# Substitutions in a nanobody against a sigma-70 family sigma factor

The target, a sigma-70 family RNA polymerase sigma factor from Actinomycetes: MPHEAPGEAPDDERRFTAIYDDCRQRVWAYAAARAGRQIADEVVSETFAVAWRRLRDVPDPPLPWLLGVARNVLRENHRAERRREAFAQELRRWTAESAGGITGDIAGDIADDVAERHAMLRALGALPEADREVLILVAWQGLTPRDAARVLGCSSAALRVRLHRARRRLRRAADDPPSDEAPARRAAQRPPVQIISEELS

The starting nanobody: QVQLQESGGGLVQAGGSLRLSCAASGSYINNNIMGWYRQAPGKQRELVAVIFMFLTNIADSVKGRFTISRDNAKNTVYLQMDSLRPEDTAVYYCNAEIIPFPSVDYWGQGTQVTVSS

Structure prediction before any mutation:
Amino acid sequence: MPHEAPGEAPDDERRFTAIYDDCRQRVWAYAAARAGRQIADEVVSETFAVAWRRLRDVPDPPLPWLLGVARNVLRENHRAERRREAFAQELRRWTAESAGGITGDIAGDIADDVAERHAMLRALGALPEADREVLILVAWQGLTPRDAARVLGCSSAALRVRLHRARRRLRRAADDPPSDEAPARRAAQRPPVQIISEELS
Amino acid sequence: QVQLQESGGGLVQAGGSLRLSCAASGSYINNNIMGWYRQAPGKQRELVAVIFMFLTNIADSVKGRFTISRDNAKNTVYLQMDSLRPEDTAVYYCNAEIIPFPSVDYWGQGTQVTVSS
């Protein structure tokens, strides 16, 4: 559609605003999980700038398309080594903020509860980037294997193999956490994190 | 903007079962660490169960009796409570931690579970 006179902007602005409001947080979560919070803000900004310029190309539902754009922005403008380092820095900072707020005034049981919740995030951060990416798309964002394969530029069969491997590796990382933990978490052997099956579409 | 609506609490005899539900709006539950907490009168709030993606962790005090699960299509998390005991009597709260970094926590209003002997 050609560029319109001022009177047509309201329909485009309404549609863009709906897409932004529905998807912004999920695009941000994807980018932050890939590359950390600071890079995520930039990726969101760039992704939605593309979406505005190509608004007529944005499908319904828009999320897989938007994640594909975000992935391209990450790969073109942010090297894998930088993404990994930024993610690790953000995870360390977030863990320190949680521990710092707790150690000052809070009972050890509450600190243990927070640490257990965050152990799952640390396990995700410990994975190779390729494994983390597949889990983020399918398990976290809920994309079908077909849509996730499209985002990654691989076959559905290859994606299913990668997903199986990534799930196994996440379970192992969750069962044997790589981070330094507070001494209070050594009291008794904790049961391993249980893995539940995710349905694939 | 995230809203959590708990349901399914009530009065049940010891040995019975209940299923709590937490319906979420304003956030896709797979993007969150979702949890159930409980608080008995005069006690600290404690973690009961947590689910993130396909990983779960259940508190030792209820392991083997409680199960956490979710339905992505309904954007809802469940706590199945079996073999209930009087000491399980508490207000049960749903929690959503929006991740990643930094996290923001949202809490439901709580639902009362009372187990009579």

In the starting model, the binder's CDR1 and CDR3 loops meet around target Trp140. CDR2 lies against a hydrophobic patch that includes target Met120, Leu135 and Leu170, and pairs with the target strand at Gln194 and Ile196. Binder Glu97 forms a salt bridge with target Arg117.

All structures and changes in binding here come from computation, not measurement. Numbering is sequential along each chain, with no antibody scheme. Each mutant is made from, and compared with, the best design so far, called the reference.

## Phe54Tyr, Leu55Ser and Phe101Tyr

Do these substitutions strengthen predicted binding? No, it is far weaker in the prediction.

In the reference, binder Phe54 and Leu55 cover the hydrophobic patch, while Phe101 only grazes the target. The mutant cannot be placed reliably. Polar groups may suit the patch poorly, but no single substitution can be blamed.

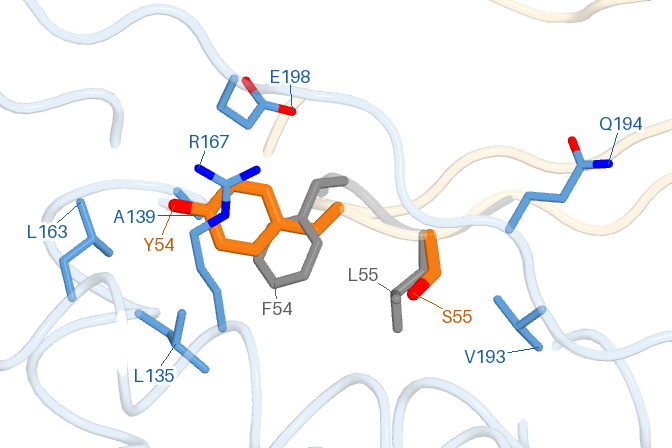
Phe54Tyr and Leu55Ser, overlaid on the reference pose near target Leu135, Ala139 and Val193, with old side chains gray, new ones orange and target residues blue. Throughout, dashed lines are the polar contacts of just the one model drawn; the discussion ignores those that don't recur across predictions.

## Tyr28Asn, Asn31Gln and Phe54Asp

Is the nanobody expected to bind better with these three? No, it is predicted to bind about the same.

Binder Asn28 keeps little contact, and Gln31 lacks the former hydrogen bonds to target Trp140. The pose shifts, and binder Asp54 trades hydrophobic packing for a salt bridge with target Arg167, which may offset the losses.

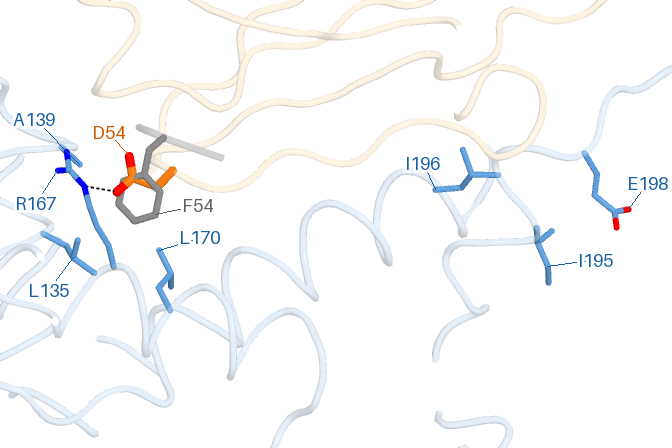
Phe54Asp among target Leu135, Arg167 and Leu170.

## Pro102Leu and Asp105Glu

If built, would this mutant beat the reference? Most likely, yes, and it becomes the new reference.

Binder Pro102 only skims the target, whereas Leu102 rests against target Trp28. Binder Asp105 has no steady partner, but Glu105, one carbon longer, makes a salt bridge with target Arg117. Either contact could explain the predicted gain.

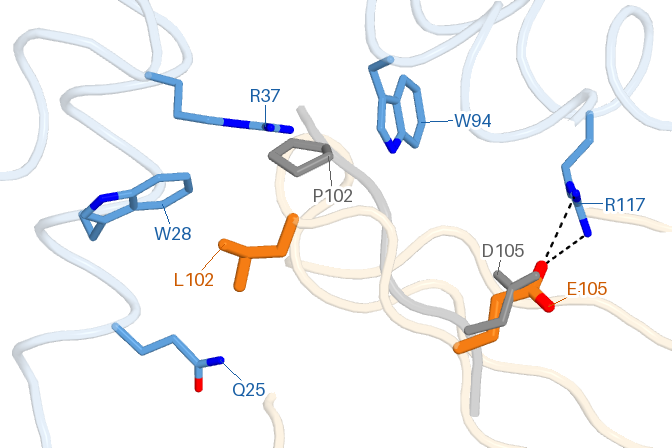
Pro102Leu and Asp105Glu with target Trp28, Trp94 and Arg117.

## Ile29Val and Ile99Val

Is this pair predicted to strengthen binding? No, modelled binding gets weaker.

Binder position 29 has no lasting target contact either way. Binder Val99 still meets target Trp28 but loses target Ala29, and binder Asn30 and Asn31 each lose a hydrogen bond to the target backbone. Binder Ile29 may help shape CDR1.

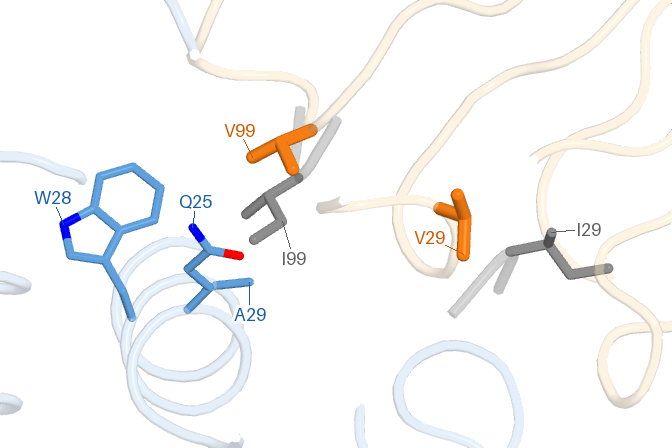
Ile99Val and Ile29Val, shown with target Gln25, Trp28 and Ala29.

## Ile99Val

Is the nanobody predicted to bind better with Ile99Val alone? No, the prediction is about the same, so isoleucine stays.

The side chain moves from the target's Trp28 and Ala29 to its Trp94 and Trp140, exchanging one nonpolar contact for another. This suggests that the previous loss involves Ile29Val, alone or in combination.

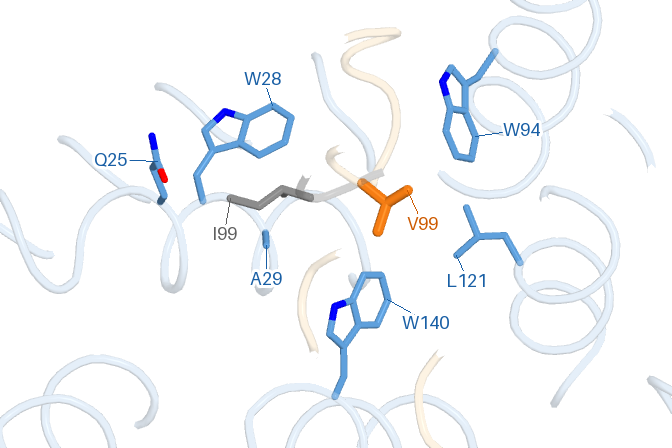
Ile99Val with target Trp28, Trp94 and Trp140.

## Asn31Met, Asn57Lys and Pro100Phe

Would this mutant outdo the reference if it were made? Most likely, yes, and all three substitutions carry forward.

Binder Met31 replaces side-chain hydrogen bonds with packing against target Arg26 and Trp140. Binder Lys57 forms a salt bridge with target Glu116, whose backbone the asparagine bonded. Binder Phe100 gives up proline's contacts with target Trp94 and Leu121 but reaches target Ala33, Phe87 and Glu90. The pose also shifts, so the credit cannot be divided.

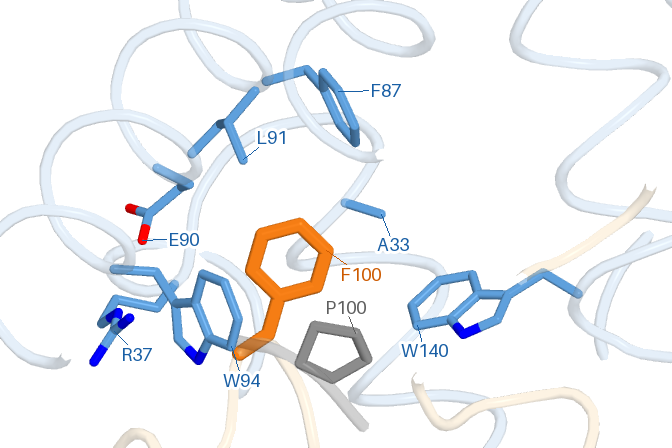
Pro100Phe among target Ala33, Phe87, Glu90 and Trp140.

## Phe54Ile, Glu97Leu and Ile99Val

Are these substitutions expected to tighten binding? No, computed binding stays about the same, and none is kept.

Binder Ile54 leaves target Leu135 and Ala139 for target Leu170 and the strand. Binder Leu97 lies against target Arg117 without the salt bridge, and binder Val99 loses target Trp94. Gains and losses may cancel.

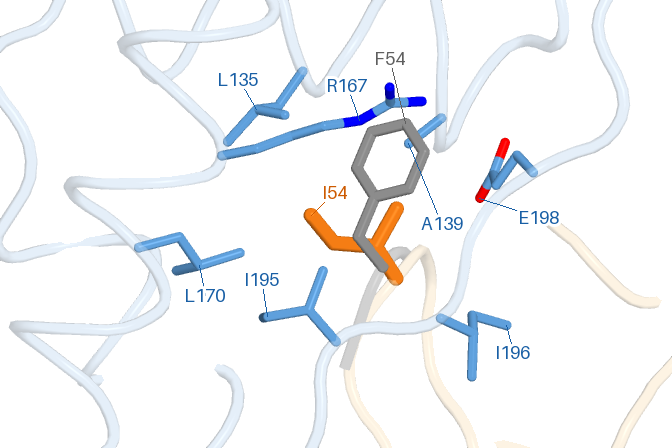
Phe54Ile near target Arg167, Leu170, Ile195 and Ile196.

## Ile33Glu, Phe54Trp and Ile58Phe

Is modelled binding better with these three? No, it is predicted to be far worse.

No dependable pose emerges. In the reference, binder Ile33 touches target Trp94, Arg117 and Leu121, a partly greasy setting where a charge may be costly. Tryptophan might also crowd the site of binder Phe54, while binder Ile58 has little contact to lose.

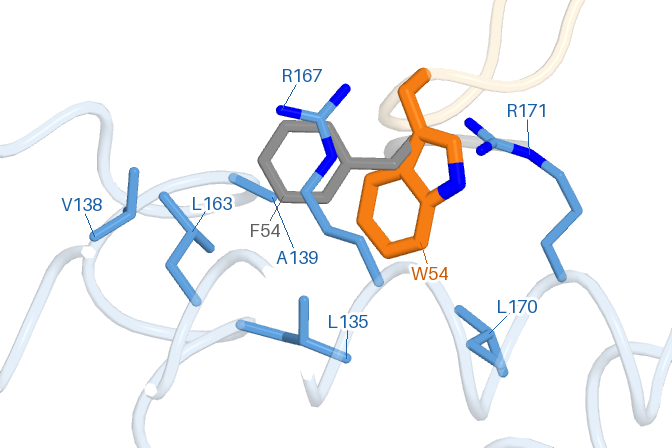
Phe54Trp with target Leu135, Leu163 and Arg167.

## Leu55Val

Would a Leu55Val mutant beat the reference? Probably not; it is expected to fall short.

Both side chains touch target Met120 and Leu170, but valine exchanges target Ala174 for target Val193. Being shorter and branched nearer the backbone, it probably fills this hydrophobic site less well.

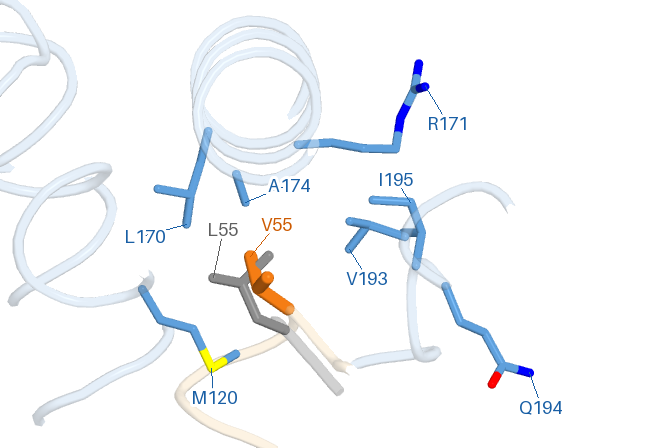
Leu55Val among target Met120, Leu170, Ala174 and Val193.

## Phe101Asn

Does Phe101Asn strengthen computed binding? No, predicted binding is about level, and phenylalanine stays.

Asparagine keeps the contact with target Trp28 and loses the one with target Ala29. The aromatic ring apparently adds little in this reference.

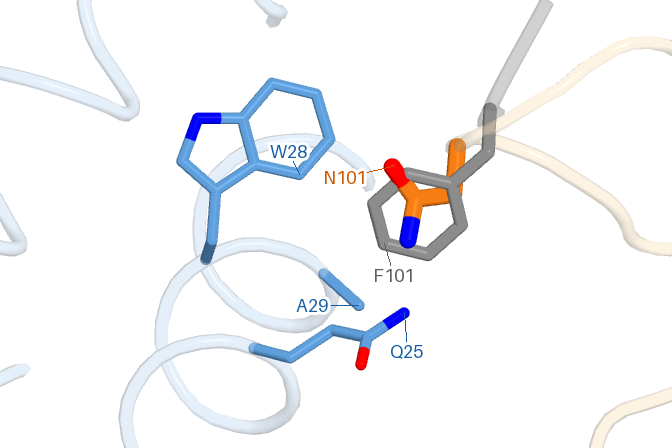
Phe101Asn beside target Gln25, Trp28 and Ala29.

## Asn30Asp

Is the nanobody expected to bind better with Asn30Asp? No, it is predicted to bind worse.

Binder Asn30 hydrogen-bonds to the backbone of target Trp140, whereas aspartate makes a salt bridge with target Arg26. A carboxylate cannot donate a hydrogen bond as an amide can, and the new charge pair seems not to compensate.

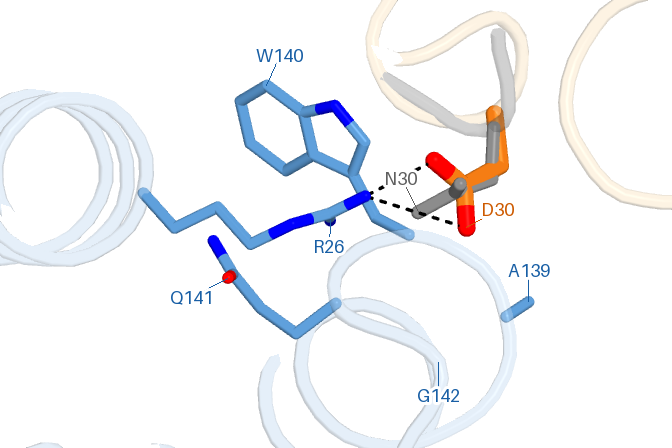
Asn30Asp with target Arg26, Ala139 and Trp140.

## Ile33Leu, Glu97Leu and Phe100Leu

Once built, would this mutant be expected to bind better than the reference? Most likely, yes, and it takes over as the reference.

Binder Leu100 loses target Glu90 but adds target Trp28, Ala29 and Ala32, and its backbone hydrogen-bonds to target Arg37. Binder Leu33 lets go of target Trp94, while binder Leu97 keeps that contact without the old salt bridge. A closer hydrophobic fit is plausible, though no substitution is tested alone.

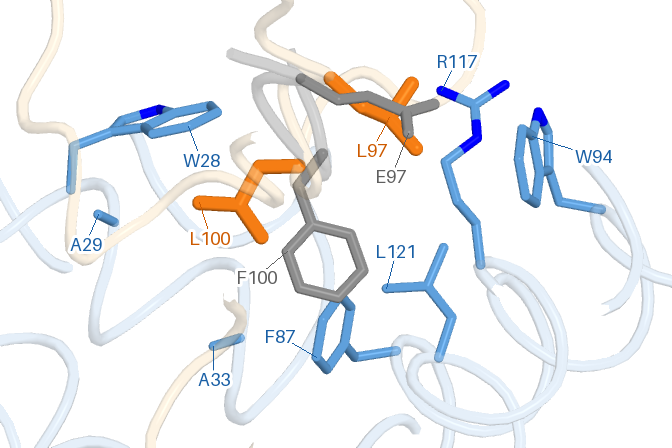
Phe100Leu and Glu97Leu with target Trp28, Ala29, Phe87 and Trp94.

## Phe54Arg, Leu55Glu and Ser103Val

Are these substitutions predicted to strengthen binding? No, modelled binding is far weaker.

The mutant has no trustworthy pose. Charges replace the two binder side chains covering target Met120, Leu135 and Leu170, and burying them is probably costly. Binder Ser103 only brushes target Trp94, but a role for its replacement cannot be excluded.

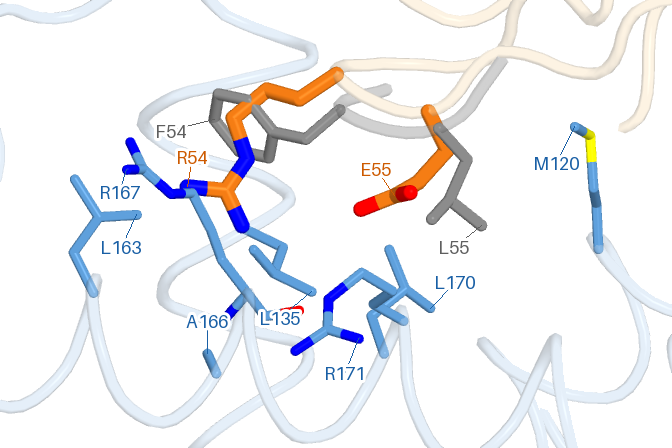
Phe54Arg and Leu55Glu, overlaid on the reference pose near target Met120, Leu135, Arg167 and Leu170.

## Val50Glu

Is computed binding better with Val50Glu? No, the prediction is far worse.

Either side chain lies against target Met120, which offers a carboxylate no charged partner. Binder Leu47 also loses target Asp113 and Glu116, perhaps because those acids repel the added negative charge.

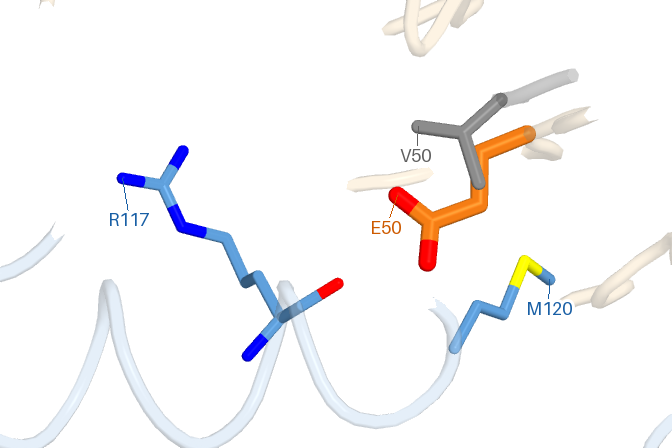
Val50Glu beside target Arg117 and Met120.

## Leu97Val

Would a Leu97Val mutant outperform the reference? Probably not; it is expected to fall far short.

Binder Leu97 leans on target Trp94, whereas valine loses that contact and merely grazes target Arg117. Glutamate and leucine both reach the tryptophan, so side-chain length seems to matter here.

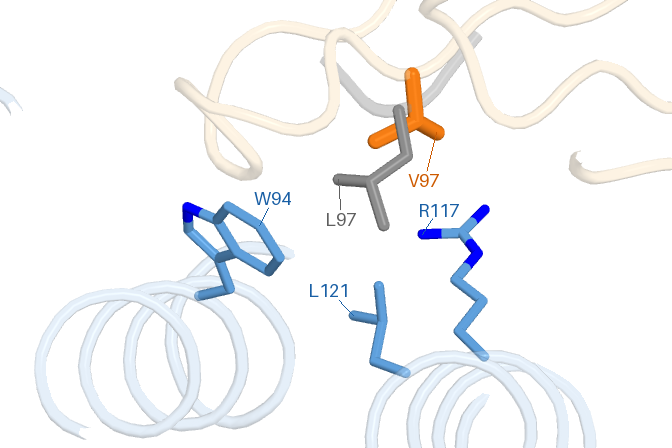
Leu97Val with target Trp94, Arg117 and Leu121.

## Ile99Val alongside Leu97 and Leu100

Is Ile99Val expected to strengthen binding in this setting? Yes, predicted binding is stronger, and the substitution is kept.

Both side chains touch target Phe87, Leu121 and Trp140, so the local contacts do not explain the gain. Elsewhere, binder Phe52 gains target Trp140 and binder Phe54 gains target Val138. The smaller residue may let this remodelled interface settle, although it brings no gain in the earlier settings.

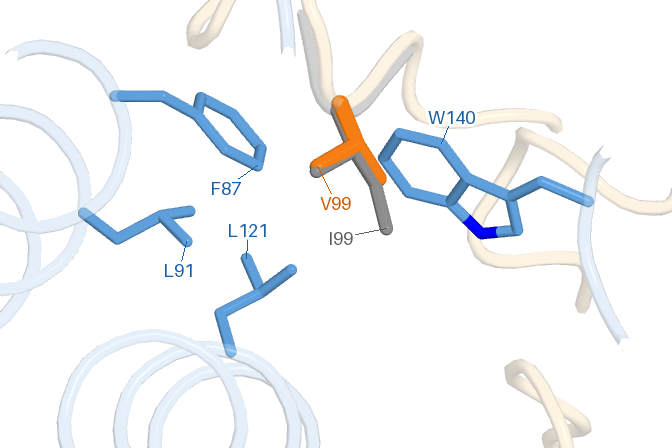
Ile99Val among target Phe87, Leu121 and Trp140.

## The resulting design

The best design overall is this last mutant: QVQLQESGGGLVQAGGSLRLSCAASGSYINMNLMGWYRQAPGKQRELVAVIFMFLTKIADSVKGRFTISRDNAKNTVYLQMDSLRPEDTAVYYCNALIVLFLSVEYWGQGTQVTVSS

It carries Asn31Met, Ile33Leu, Asn57Lys, Glu97Leu, Ile99Val, Pro100Leu, Pro102Leu and Asp105Glu, and is predicted to bind far better than the starting nanobody.

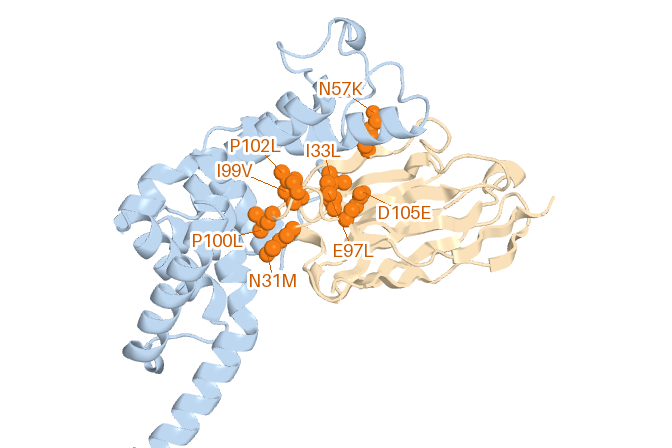
The final complex, with the target pale blue, the binder pale orange and the substituted side chains as orange spheres.

## What this target wants from a binder

The predictions favor a hydrophobic CDR2, with binder Val50, Phe52, Met53, Phe54 and Leu55 covering the patch around target Met120, Leu135 and Leu170, and backbone bonds to the adjoining strand. In CDR3 they favor aliphatic side chains: binder Leu97 long enough to reach target Trp94, binder Leu102 against the same ring, and binder Val99 and Leu100 against target Phe87 and Trp140. Valine's advantage at 99 depends on its surroundings.

The favored designs also hold specific polar contacts: binder Asn30 with the backbone of target Trp140, binder Glu105 with target Arg117, and binder Lys57 beside target Glu116.

The predictions argue against acids at binder positions 30 and 50, and against shortening Leu55 or Leu97 to valine. Combinations with a polar residue at 55, glutamate at 33 or valine at 29 also fare poorly. Binder position 101 tolerates asparagine, and 54 accepts aspartate or isoleucine in combinations, but none of these brings a predicted gain.